How does a binder grip an exposed patch of β-sheet where small, mostly nonpolar side chains lie among glutamates, arginines and a loop bearing tryptophan and glutamine? It has to fit closely over the nonpolar part while giving partners to any polar groups it shields from water. That was the problem for a nanobody against the MIB/HERC2 domain of the mouse E3 ubiquitin-protein ligase MIB1.

Target: NNRVMVEGVGARVVRGPDWKWGKQDGGEGHVGTVRSFESPEEVVVVWDNGTAANYRCSGAYDLRILDSA

Starting nanobody: QVQLVESGGGLVQPGGSLRLSCAASGFTLSKYFMNWVRQPPGKGLEWVSAIGRKRGNTYYADSVEGRFTIIRDNDKKMVYLQMTSLKTEDTAVYYCARVGGPKSGDGGGPLEPEGQGTQVTVSS

Structure prediction before any mutation:
């Protein structure tokens, strides 16, 4: 279940089970916001700690949804 | 070795324009998501803009959208930030930052600014 693609732009995310990007997010538990999709497989996240990058959302799961409710 | 060198900052009046440059060396620029971030006086880093690997995919903080334009030139190994309609709130040290990702071949590239930055001061 690719919940990041389902929730789409505006979704709040944290690092996911396949994360291998060091502290790009600011460390475990830090939150970012989905800004756009570069492709069906890659999503752009702006992290609350100050940068944006792309991450995998299909085939591998760099991110998981933080419950928006 | 990876180097990012920022330049083009200066003192300008509100409403003015500047273009910042980021010279990249030691890596294949086209494979990286590139960012401008800034550090206002007495504050932490603040995201300004990013440009993805795809042509035309640009992203801006709400506070600068419509006023700033990020540009990459992979042949010249440069990233630029064109700033217009500058405000006193834009005063900061500006850094470019590269971020590795799924297509860069880099499994965990750093997120921190790598250069010394360039000072932009907007003052009446």
């Amino acid at each position: 279940n690719n919940r990041v693609m389902v929730e789409g732009v505006g979704a709040r995310v944290v690092r996911g089970p396949d994360w291998k990007w060091g502290k790009q997010d600011g460390g475990e538990g830090h939150v970012g916001t989905v800004r756009s999709f570069e492709s069906p497989e890659e999503v752009v996240v702006v992290w609350d700690n100050g940068t944006a990058a792309n991450y995998r959302c299909s085939g591998a799961y760099d991110l998981r949804i933080l419950d928006s409710a | 070795q990876v180097q990012l060198v920022e330049s083009g900052g200066g003192l300008v009046q509100p409403g003015g324009s500047l273009r910042l440059s980021c010279a990249a060396s030691g890596f294949t620029l086209s494979k990286y998501f590139m960012n401008w971030v800034r550090q206002p006086p007495g504050k932490g880093l603040e995201w300004v803009s990013a440009i993805g690997r795809k042509r035309g995919n640009t992203y801006y903080a709400d506070s600068v959208e419509g006023r700033f334009t990020i540009i990459r030139d992979n042949d010249k190994k440069m990233v630029y930030l064109q700033m217009t309609s500058l405000k006193t709130e834009d005063t900061a040290v500006y850094y470019c930052a590269r971020v590795g990702g799924p297509k860069s071949g880099d499994g965990g590239g750093p997120l921190e600014p790598e250069g010394q930055g360039t000072q932009v001061t907007v003052s009446s």

Every complex described here was modeled, and every outcome is a prediction drawn from those models. Numbering runs sequentially along each chain, not by an antibody scheme. Each mutant was built on and compared with the best design so far, the baseline, and all mutations were in the binder.

The first mutant changed Phe33 to Ala, at the end of CDR1, where the ring lay against the target's Glu38, Val44, Ala52, Ala53 and Asn54. Predicted binding was greatly reduced, and no reliable complex emerged. A methyl group probably covered too little of this patch of sheet.

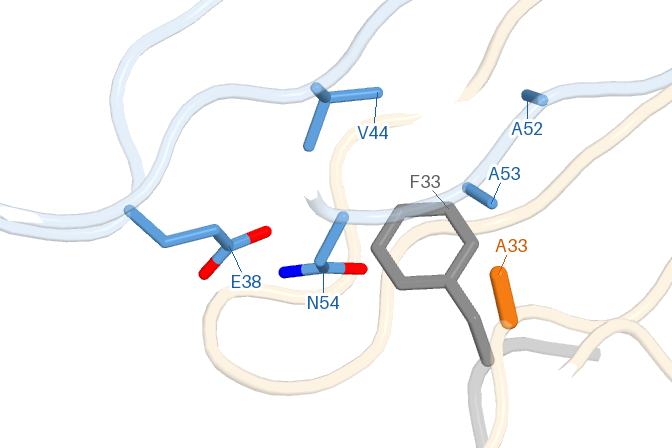
Phe33 to Ala beside target Glu38, Val44, Ala52, Ala53 and Asn54, with the old side chain gray, the new one orange and the target residues blue. Dashes in these pictures mark polar contacts in a single prediction; a bond that most other predictions lack is treated as absent in the text.

Next came Gly52 to Ser in CDR2 with Leu111 to Ala in CDR3. The glycine had grazed target Glu38, and the leucine had rested on target Gln24 and Thr51. This mutant was predicted to bind more tightly and became the baseline. Binder Ser52 and Tyr59 both gained hydrogen bonds to Glu38, while Ala111 kept the Gln24 contact. Either the added polar bonds or the reduced bulk could have helped.

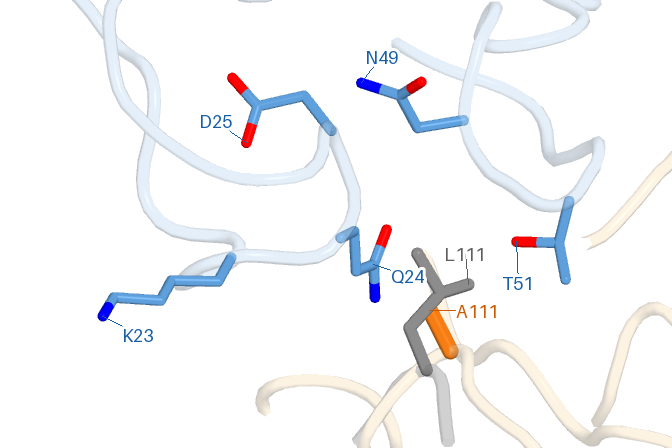
Leu111 to Ala near target Lys23, Gln24, Asp25, Asn49 and Thr51.

Asn35 to Tyr and Ala50 to Trp altered the nanobody's own sheet. Asn35 had touched target Thr51 and Ala52 and hydrogen-bonded to the Ala52 backbone, while Ala50 just reached Ala52. The predicted effect was strongly negative. The binder could not be placed with confidence, plausibly because two large rings overfilled a narrow space and displaced that bond.

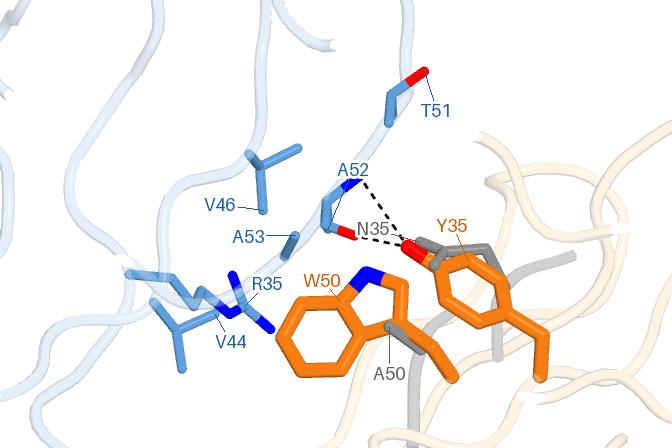
Asn35 to Tyr and Ala50 to Trp facing target Val44, Val46, Thr51 and Ala52.

Val99 to Trp replaced a residue at the base of CDR3 that sat against target Gln24, Thr51 and Ala53. The mutant was predicted to bind far more weakly, with no dependable bound arrangement. An indole was probably too large for the space valine occupied.

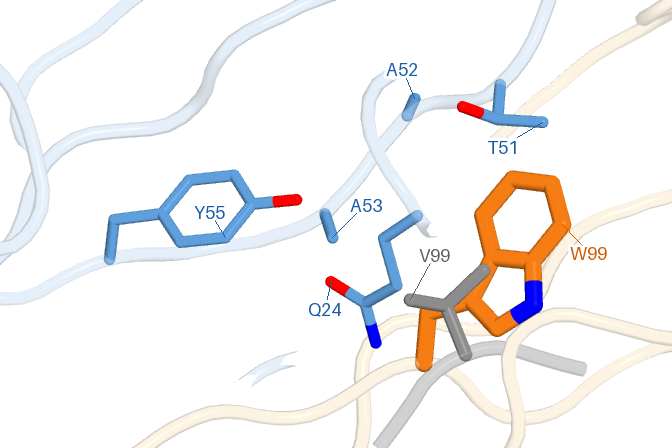
Val99 to Trp among target Gln24, Thr51, Ala52, Ala53 and Tyr55.

Leu29 to Phe in CDR1 was paired with Lys103 to Asp in CDR3. Leu29 had no lasting target contact, and Lys103 only brushed target Glu42. Predicted binding was essentially unchanged, so neither was kept. Neither new side chain engaged the target. Elsewhere, binder Asn57 gained a hydrogen bond to target Glu38, and binder Arg53 lost its bonds to target Glu42 and Asn54, at no apparent net cost.

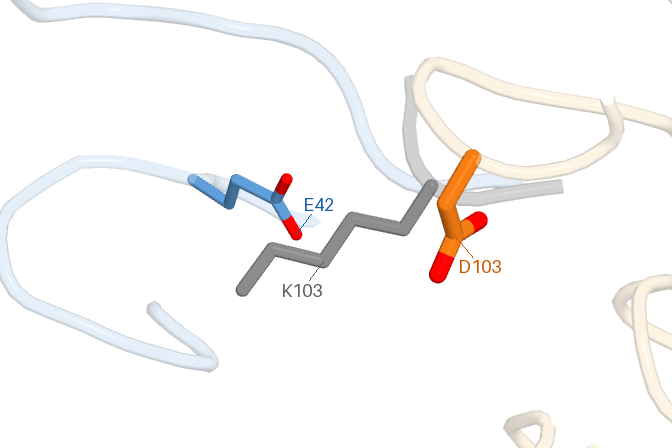
Lys103 to Asp near target Glu42.

Lys103 to Asp was then combined with Arg53 to Ser in CDR2, removing the arginine's salt bridge to target Glu42 and hydrogen bond to target Asn54. Predicted binding improved, and both mutations entered the baseline. Ser53 made no steady contact, and Asp103 sat near the like-charged Glu42, so these contacts did not explain the gain. Around target Glu38, however, binder Arg55 made contact and Asn57 formed a hydrogen bond as Phe33 lost touch. CDR2 may have settled better without the long arginine.

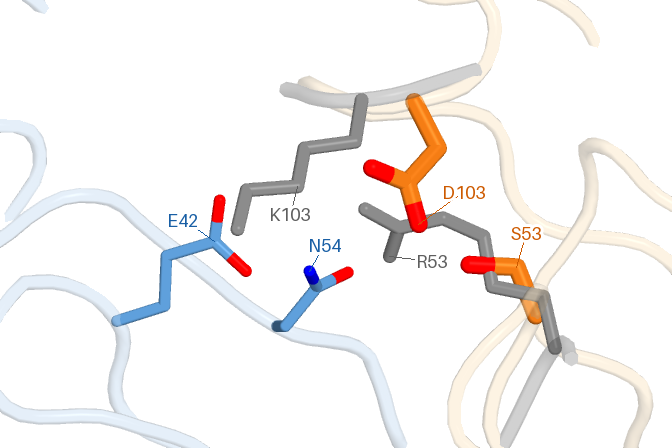
Arg53 to Ser and Lys103 to Asp with target Glu42 and Asn54.

The following mutant changed Asp103 to Ser, beside target Glu42, and Ala111 to Pro, against target Gln24. It was predicted to bind more weakly. Ser103 ended the like-charge pairing, but Pro111 only skimmed Gln24 and its surroundings. Proline restricts the backbone and lacks an amide hydrogen, which may have suited this position poorly, though the two mutations were not separated.

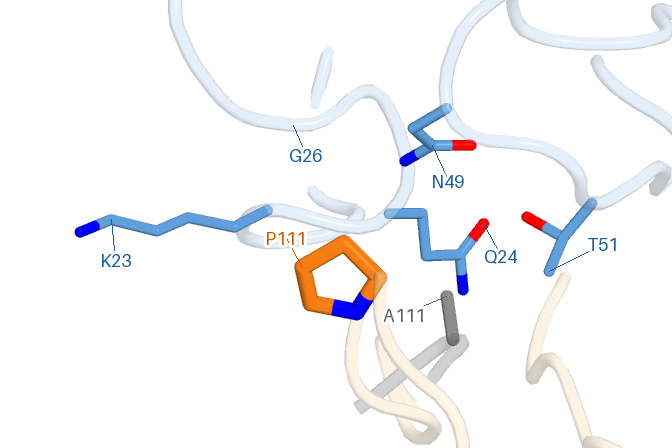
Ala111 to Pro near target Lys23, Gln24, Gly26, Asn49 and Thr51.

Pro102 to Gly came with the reversion of Ala111 to Leu. In CDR3, the proline had nestled against target Trp21, Glu42 and Arg56, and the alanine against target Gln24. The predicted effect was negative. Gly102 made only glancing contact with target Lys20 and Trp21, while Leu111 spread over target Gln24, Asp25 and Gly26. Losing the proline's surface and stiffness was a plausible cause, but the leucine may have contributed.

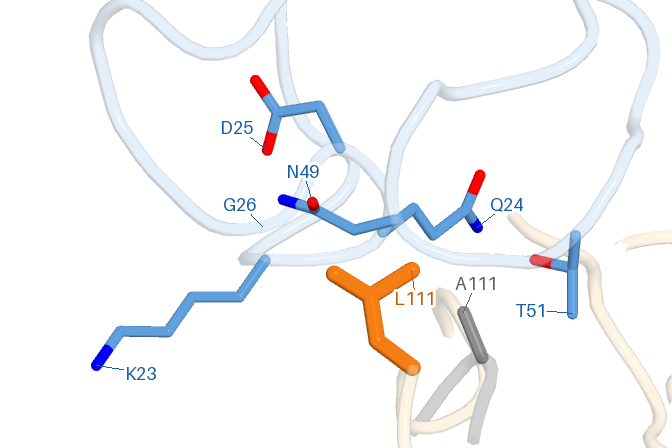
Ala111 to Leu beside target Lys23, Gln24, Asp25 and Gly26.

Asp103 to Gly, on its own, removed the negative charge near target Glu42. Predicted binding stayed about the same, and the baseline kept Asp103. The glycine had no stable contact, although binder Phe33 regained target Glu38 and binder Pro102 regained target Asn54. Any repulsion from the aspartate apparently mattered little, perhaps because water screened it.

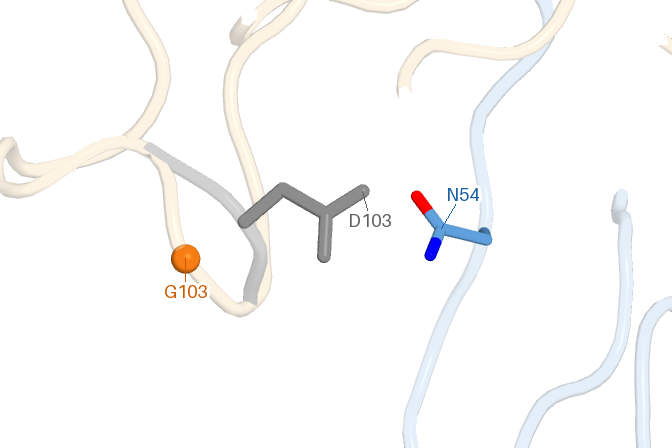
Asp103 to Gly with target Asn54.

Phe33 to Leu was tried with Pro110 to Leu. The phenylalanine had covered target Val44, Ala52, Ala53 and Asn54, whereas the proline, late in CDR3, had no persistent contact. Predicted binding was reduced. Leu33 held only Ala53 and Asn54, and Leu110 found no partner. Either thinner coverage of the sheet or an altered loop shape could have been responsible.

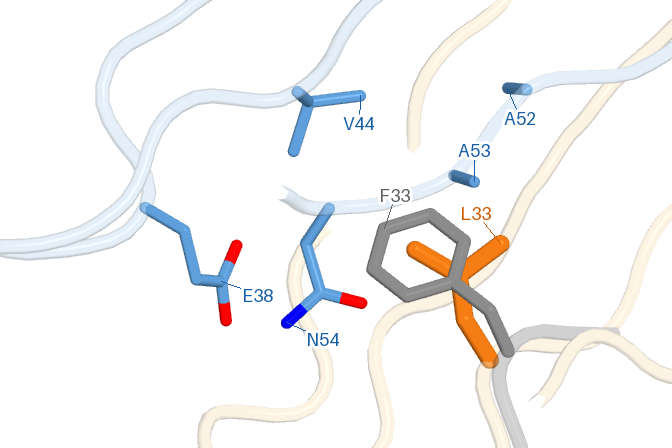
Phe33 to Leu over target Glu38, Val44, Ala52, Ala53 and Asn54.

Another mutant joined Asn35 to Phe with Gly101 to Gln. Asn35 had supplied the hydrogen bond to the target's Ala52 backbone, and Gly101 had lightly touched target Trp21 and Gln24. Predicted binding fell sharply, leaving no trustworthy complex. Phenylalanine cannot replace that bond, and either larger residue might have crowded the interface. As with tyrosine earlier, the ring at position 35 was not tested alone.

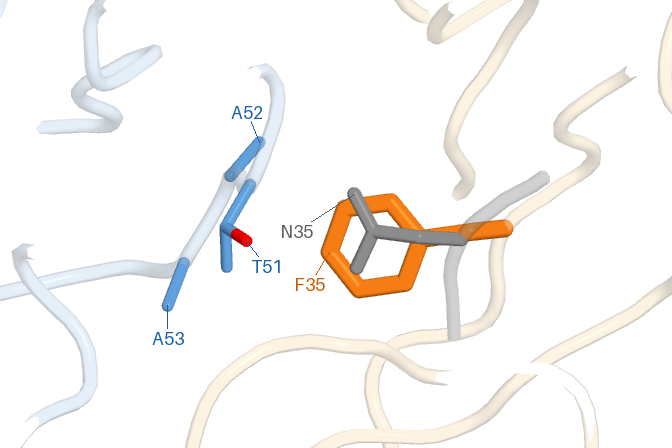
Asn35 to Phe facing target Thr51, Ala52 and Ala53.

Phe33 to Leu was then made by itself, over the same patch of target Val44 and Ala52 through Asn54. The predicted effect was roughly neutral, and Phe33 stayed. Leucine again reached only Ala53 and Asn54, while nearby contacts formed, including binder Val37 with target Thr51. A sizeable hydrophobic side chain seemed sufficient where alanine was not, which cast suspicion on Leu110 in the earlier pair.

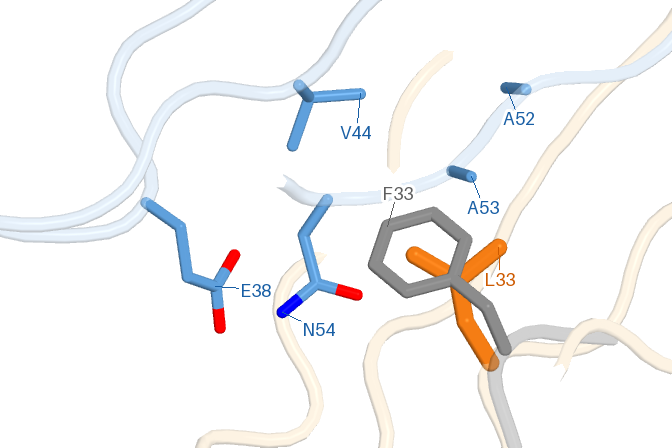
Phe33 to Leu alone, with target Glu38, Val44, Ala52, Ala53 and Asn54.

Arg55 to Asn accompanied Gly100 to Gln. Arg55 had leaned on target Glu38, and the Gly100 backbone had hydrogen-bonded to target Gln24. The pair was predicted to bind more weakly. Asn55 lost contact, and binder Asn57 lost its bond to Glu38. Gln100 kept the backbone bond and met target Trp21, which binder Pro102 no longer covered. The cost could have come from either loop.

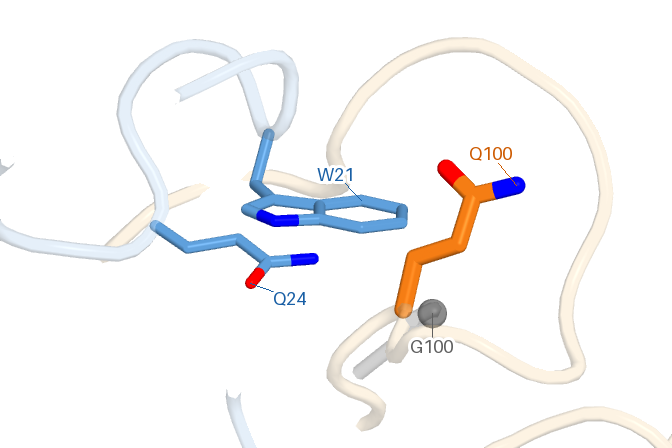
Gly100 to Gln beside target Trp21 and Gln24.

Reverting Ser52 to Gly removed a hydroxyl that had hydrogen-bonded to target Glu38. Predicted binding was about unchanged, so the serine remained. Gly52 scarcely reached Glu38, and binder Arg55 and Asn57 also let go of it, while Phe33 regained contact. Exposed hydrogen bonds compete with water and often yield little net benefit. This suggested that Leu111 to Ala had driven the earlier gain, although the background had since changed.

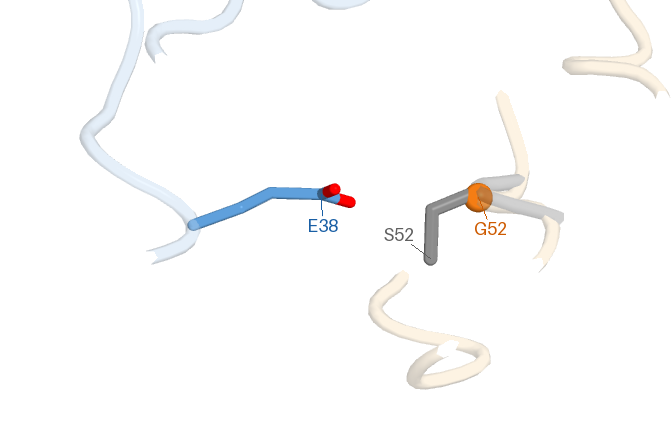
Ser52 to Gly next to target Glu38.

Pro110 to Gly exchanged a rigid CDR3 residue, with no steady target contact, for a flexible one. The predicted effect was positive, and this mutant became the baseline. Gly110 merely brushed target Thr51, but the binder's Gly107 backbone gained a hydrogen bond to target Gln24, and binder Ala111 shifted from Gln24 to target Gly50. The extra freedom probably let the loop settle around the glutamine.

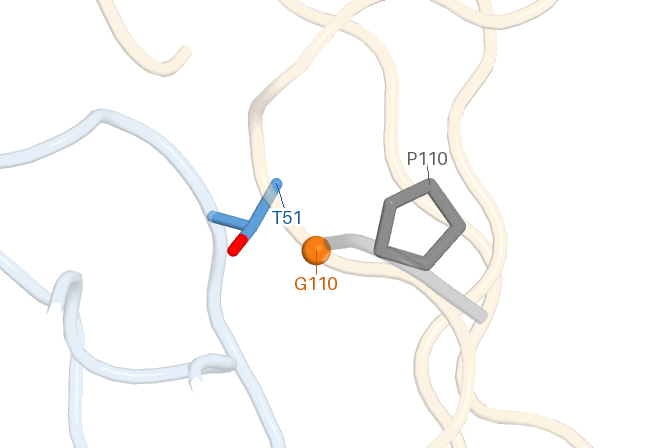
Pro110 to Gly near target Thr51, with the old binder laid onto the new pose.

Gly101 to Ser and Gly110 to Leu added side chains where the glycines had lightly touched the target, the first at Trp21 and Gln24, the second at Thr51. Predicted binding was much reduced. Ser101 grazed target Trp21 and Asn54, and Leu110 held no contact. Binder Gly107 lost its bond to Gln24, and Val99 came away from Thr51. One or both mutations likely distorted CDR3.

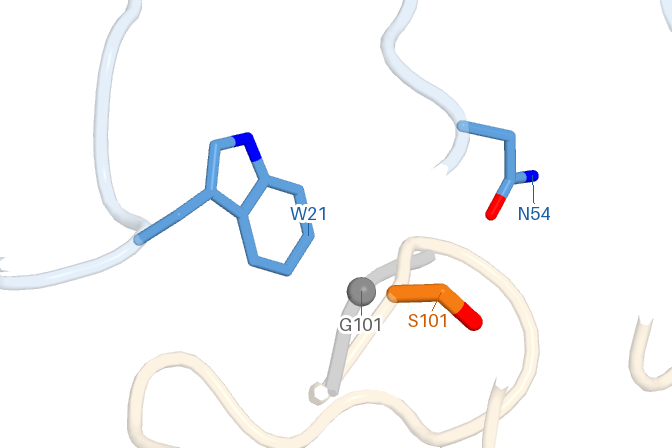
Gly101 to Ser with target Trp21 and Asn54.

Gly100 to Asn was combined with Ala111 to His, at residues that had bonded to target Gln24 and touched target Gly50, respectively. Predicted binding hardly moved, and the baseline stood. Asn100 kept the backbone bond and reached target Trp21. His111 lay against target Gln24 and Gly26 and hydrogen-bonded to the target's Lys23 backbone. These gains may have been offset when binder Gly107 and Gly108 lost their backbone bonds to Gln24.

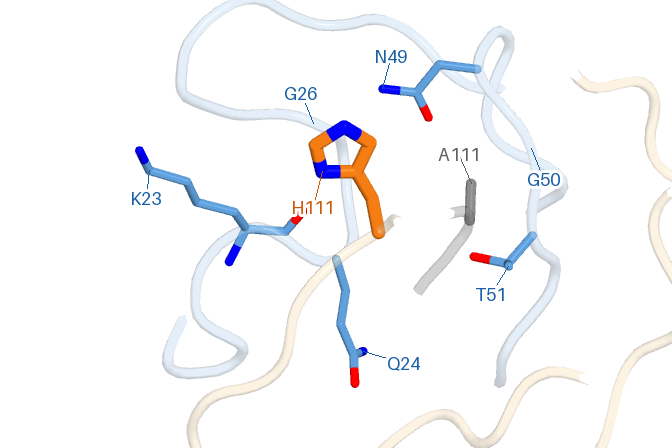
Ala111 to His among target Lys23, Gln24, Gly26 and Gly50.

Gly110 to Pro and Ala111 to Glu changed the neighbors of target Thr51 and Gly50. This mutant was predicted to bind more weakly. Glu111 formed a salt bridge with target Lys23, Pro110 made no lasting contact, and binder Gly107 switched its hydrogen bond from target Gln24 to the backbone of target Gly22. The salt bridge apparently did not make up for restoring the proline.

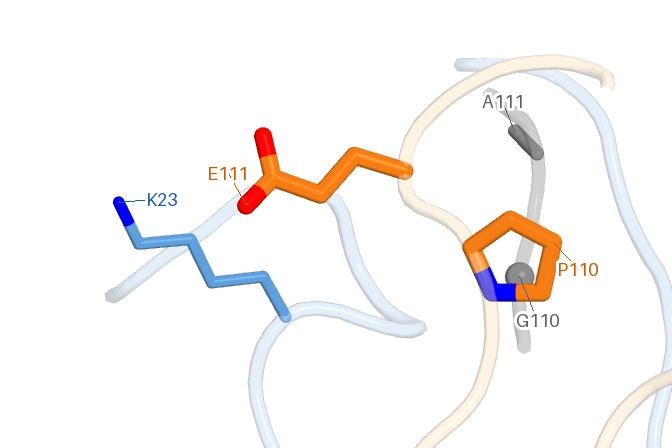
Gly110 to Pro and Ala111 to Glu near target Lys23, with the old binder laid onto the new pose.

Gly107 to Tyr put a ring on a CDR3 residue whose backbone had bonded to target Gln24. The predicted effect was large and negative. Tyr107 lay against target Lys20 and Trp21, but both it and binder Gly108 lost their bonds to Gln24, and binder Pro102 left target Arg56. Although binder Gly109 picked up a bond to Gln24, the ring probably forced the loop into a less favorable shape.

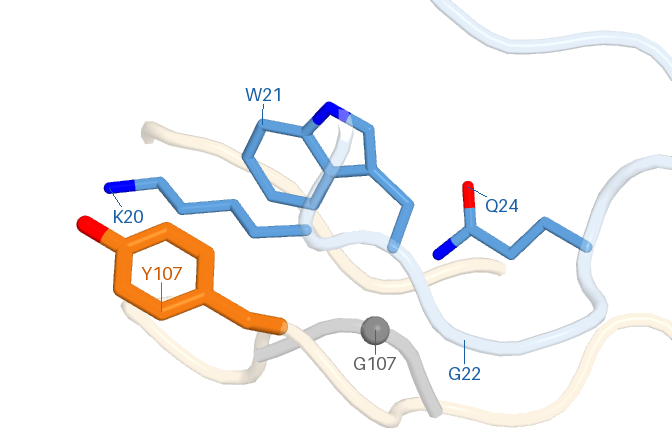
Gly107 to Tyr beside target Lys20, Trp21, Gly22 and Gln24.

The best design overall carried Gly52 to Ser, Arg53 to Ser, Lys103 to Asp, Pro110 to Gly and Leu111 to Ala. It was predicted to bind far more tightly than the starting nanobody, with moderate confidence in the modeled interface.

Final nanobody: QVQLVESGGGLVQPGGSLRLSCAASGFTLSKYFMNWVRQPPGKGLEWVSAISSKRGNTYYADSVEGRFTIIRDNDKKMVYLQMTSLKTEDTAVYYCARVGGPDSGDGGGGAEPEGQGTQVTVSS

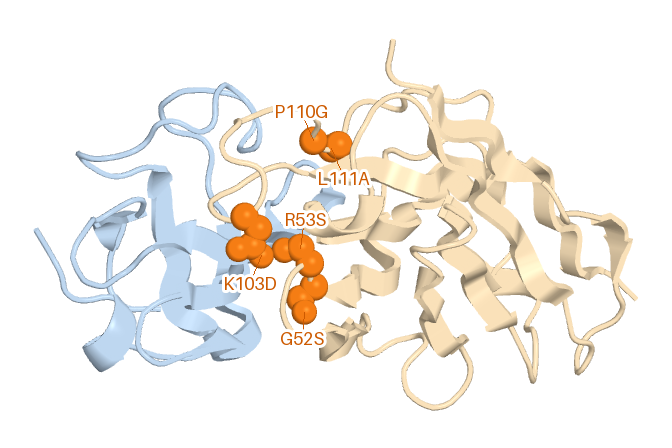
The final complex, with the target pale blue, the binder pale orange and the side chains that differ from the start as orange spheres.

Against this target, the predictions favored a close fit on the sheet around its Val44, Thr51, Ala52 and Ala53. On the binder, that meant phenylalanine or leucine at 33, a compact valine at 99, and Asn35 bonding to the target backbone. Binder Trp47, Tyr59, Tyr60 and Asp62 extended the interface toward target Val46 and Arg35 but were never varied. Polar CDR2 residues surrounded target Glu38, though the Ser52 bond was dispensable. Serine appeared preferable to arginine at binder position 53, while charge at 103 mattered little.

In CDR3, the predictions favored Pro102 against target Trp21 and a glycine-rich loop offering backbone hydrogen bonds to target Gln24 from positions 100, 107 and 108. Glycine at 107 and 110 had direct support, and Gly101 and Ala111 had support only from paired mutations. They disfavored alanine at 33, large rings at 99 or 107 and probably around 35 and 50, and proline or leucine at 110. Extra side-chain contacts brought no predicted gain when they came at the expense of the loop's backbone hold on Gln24.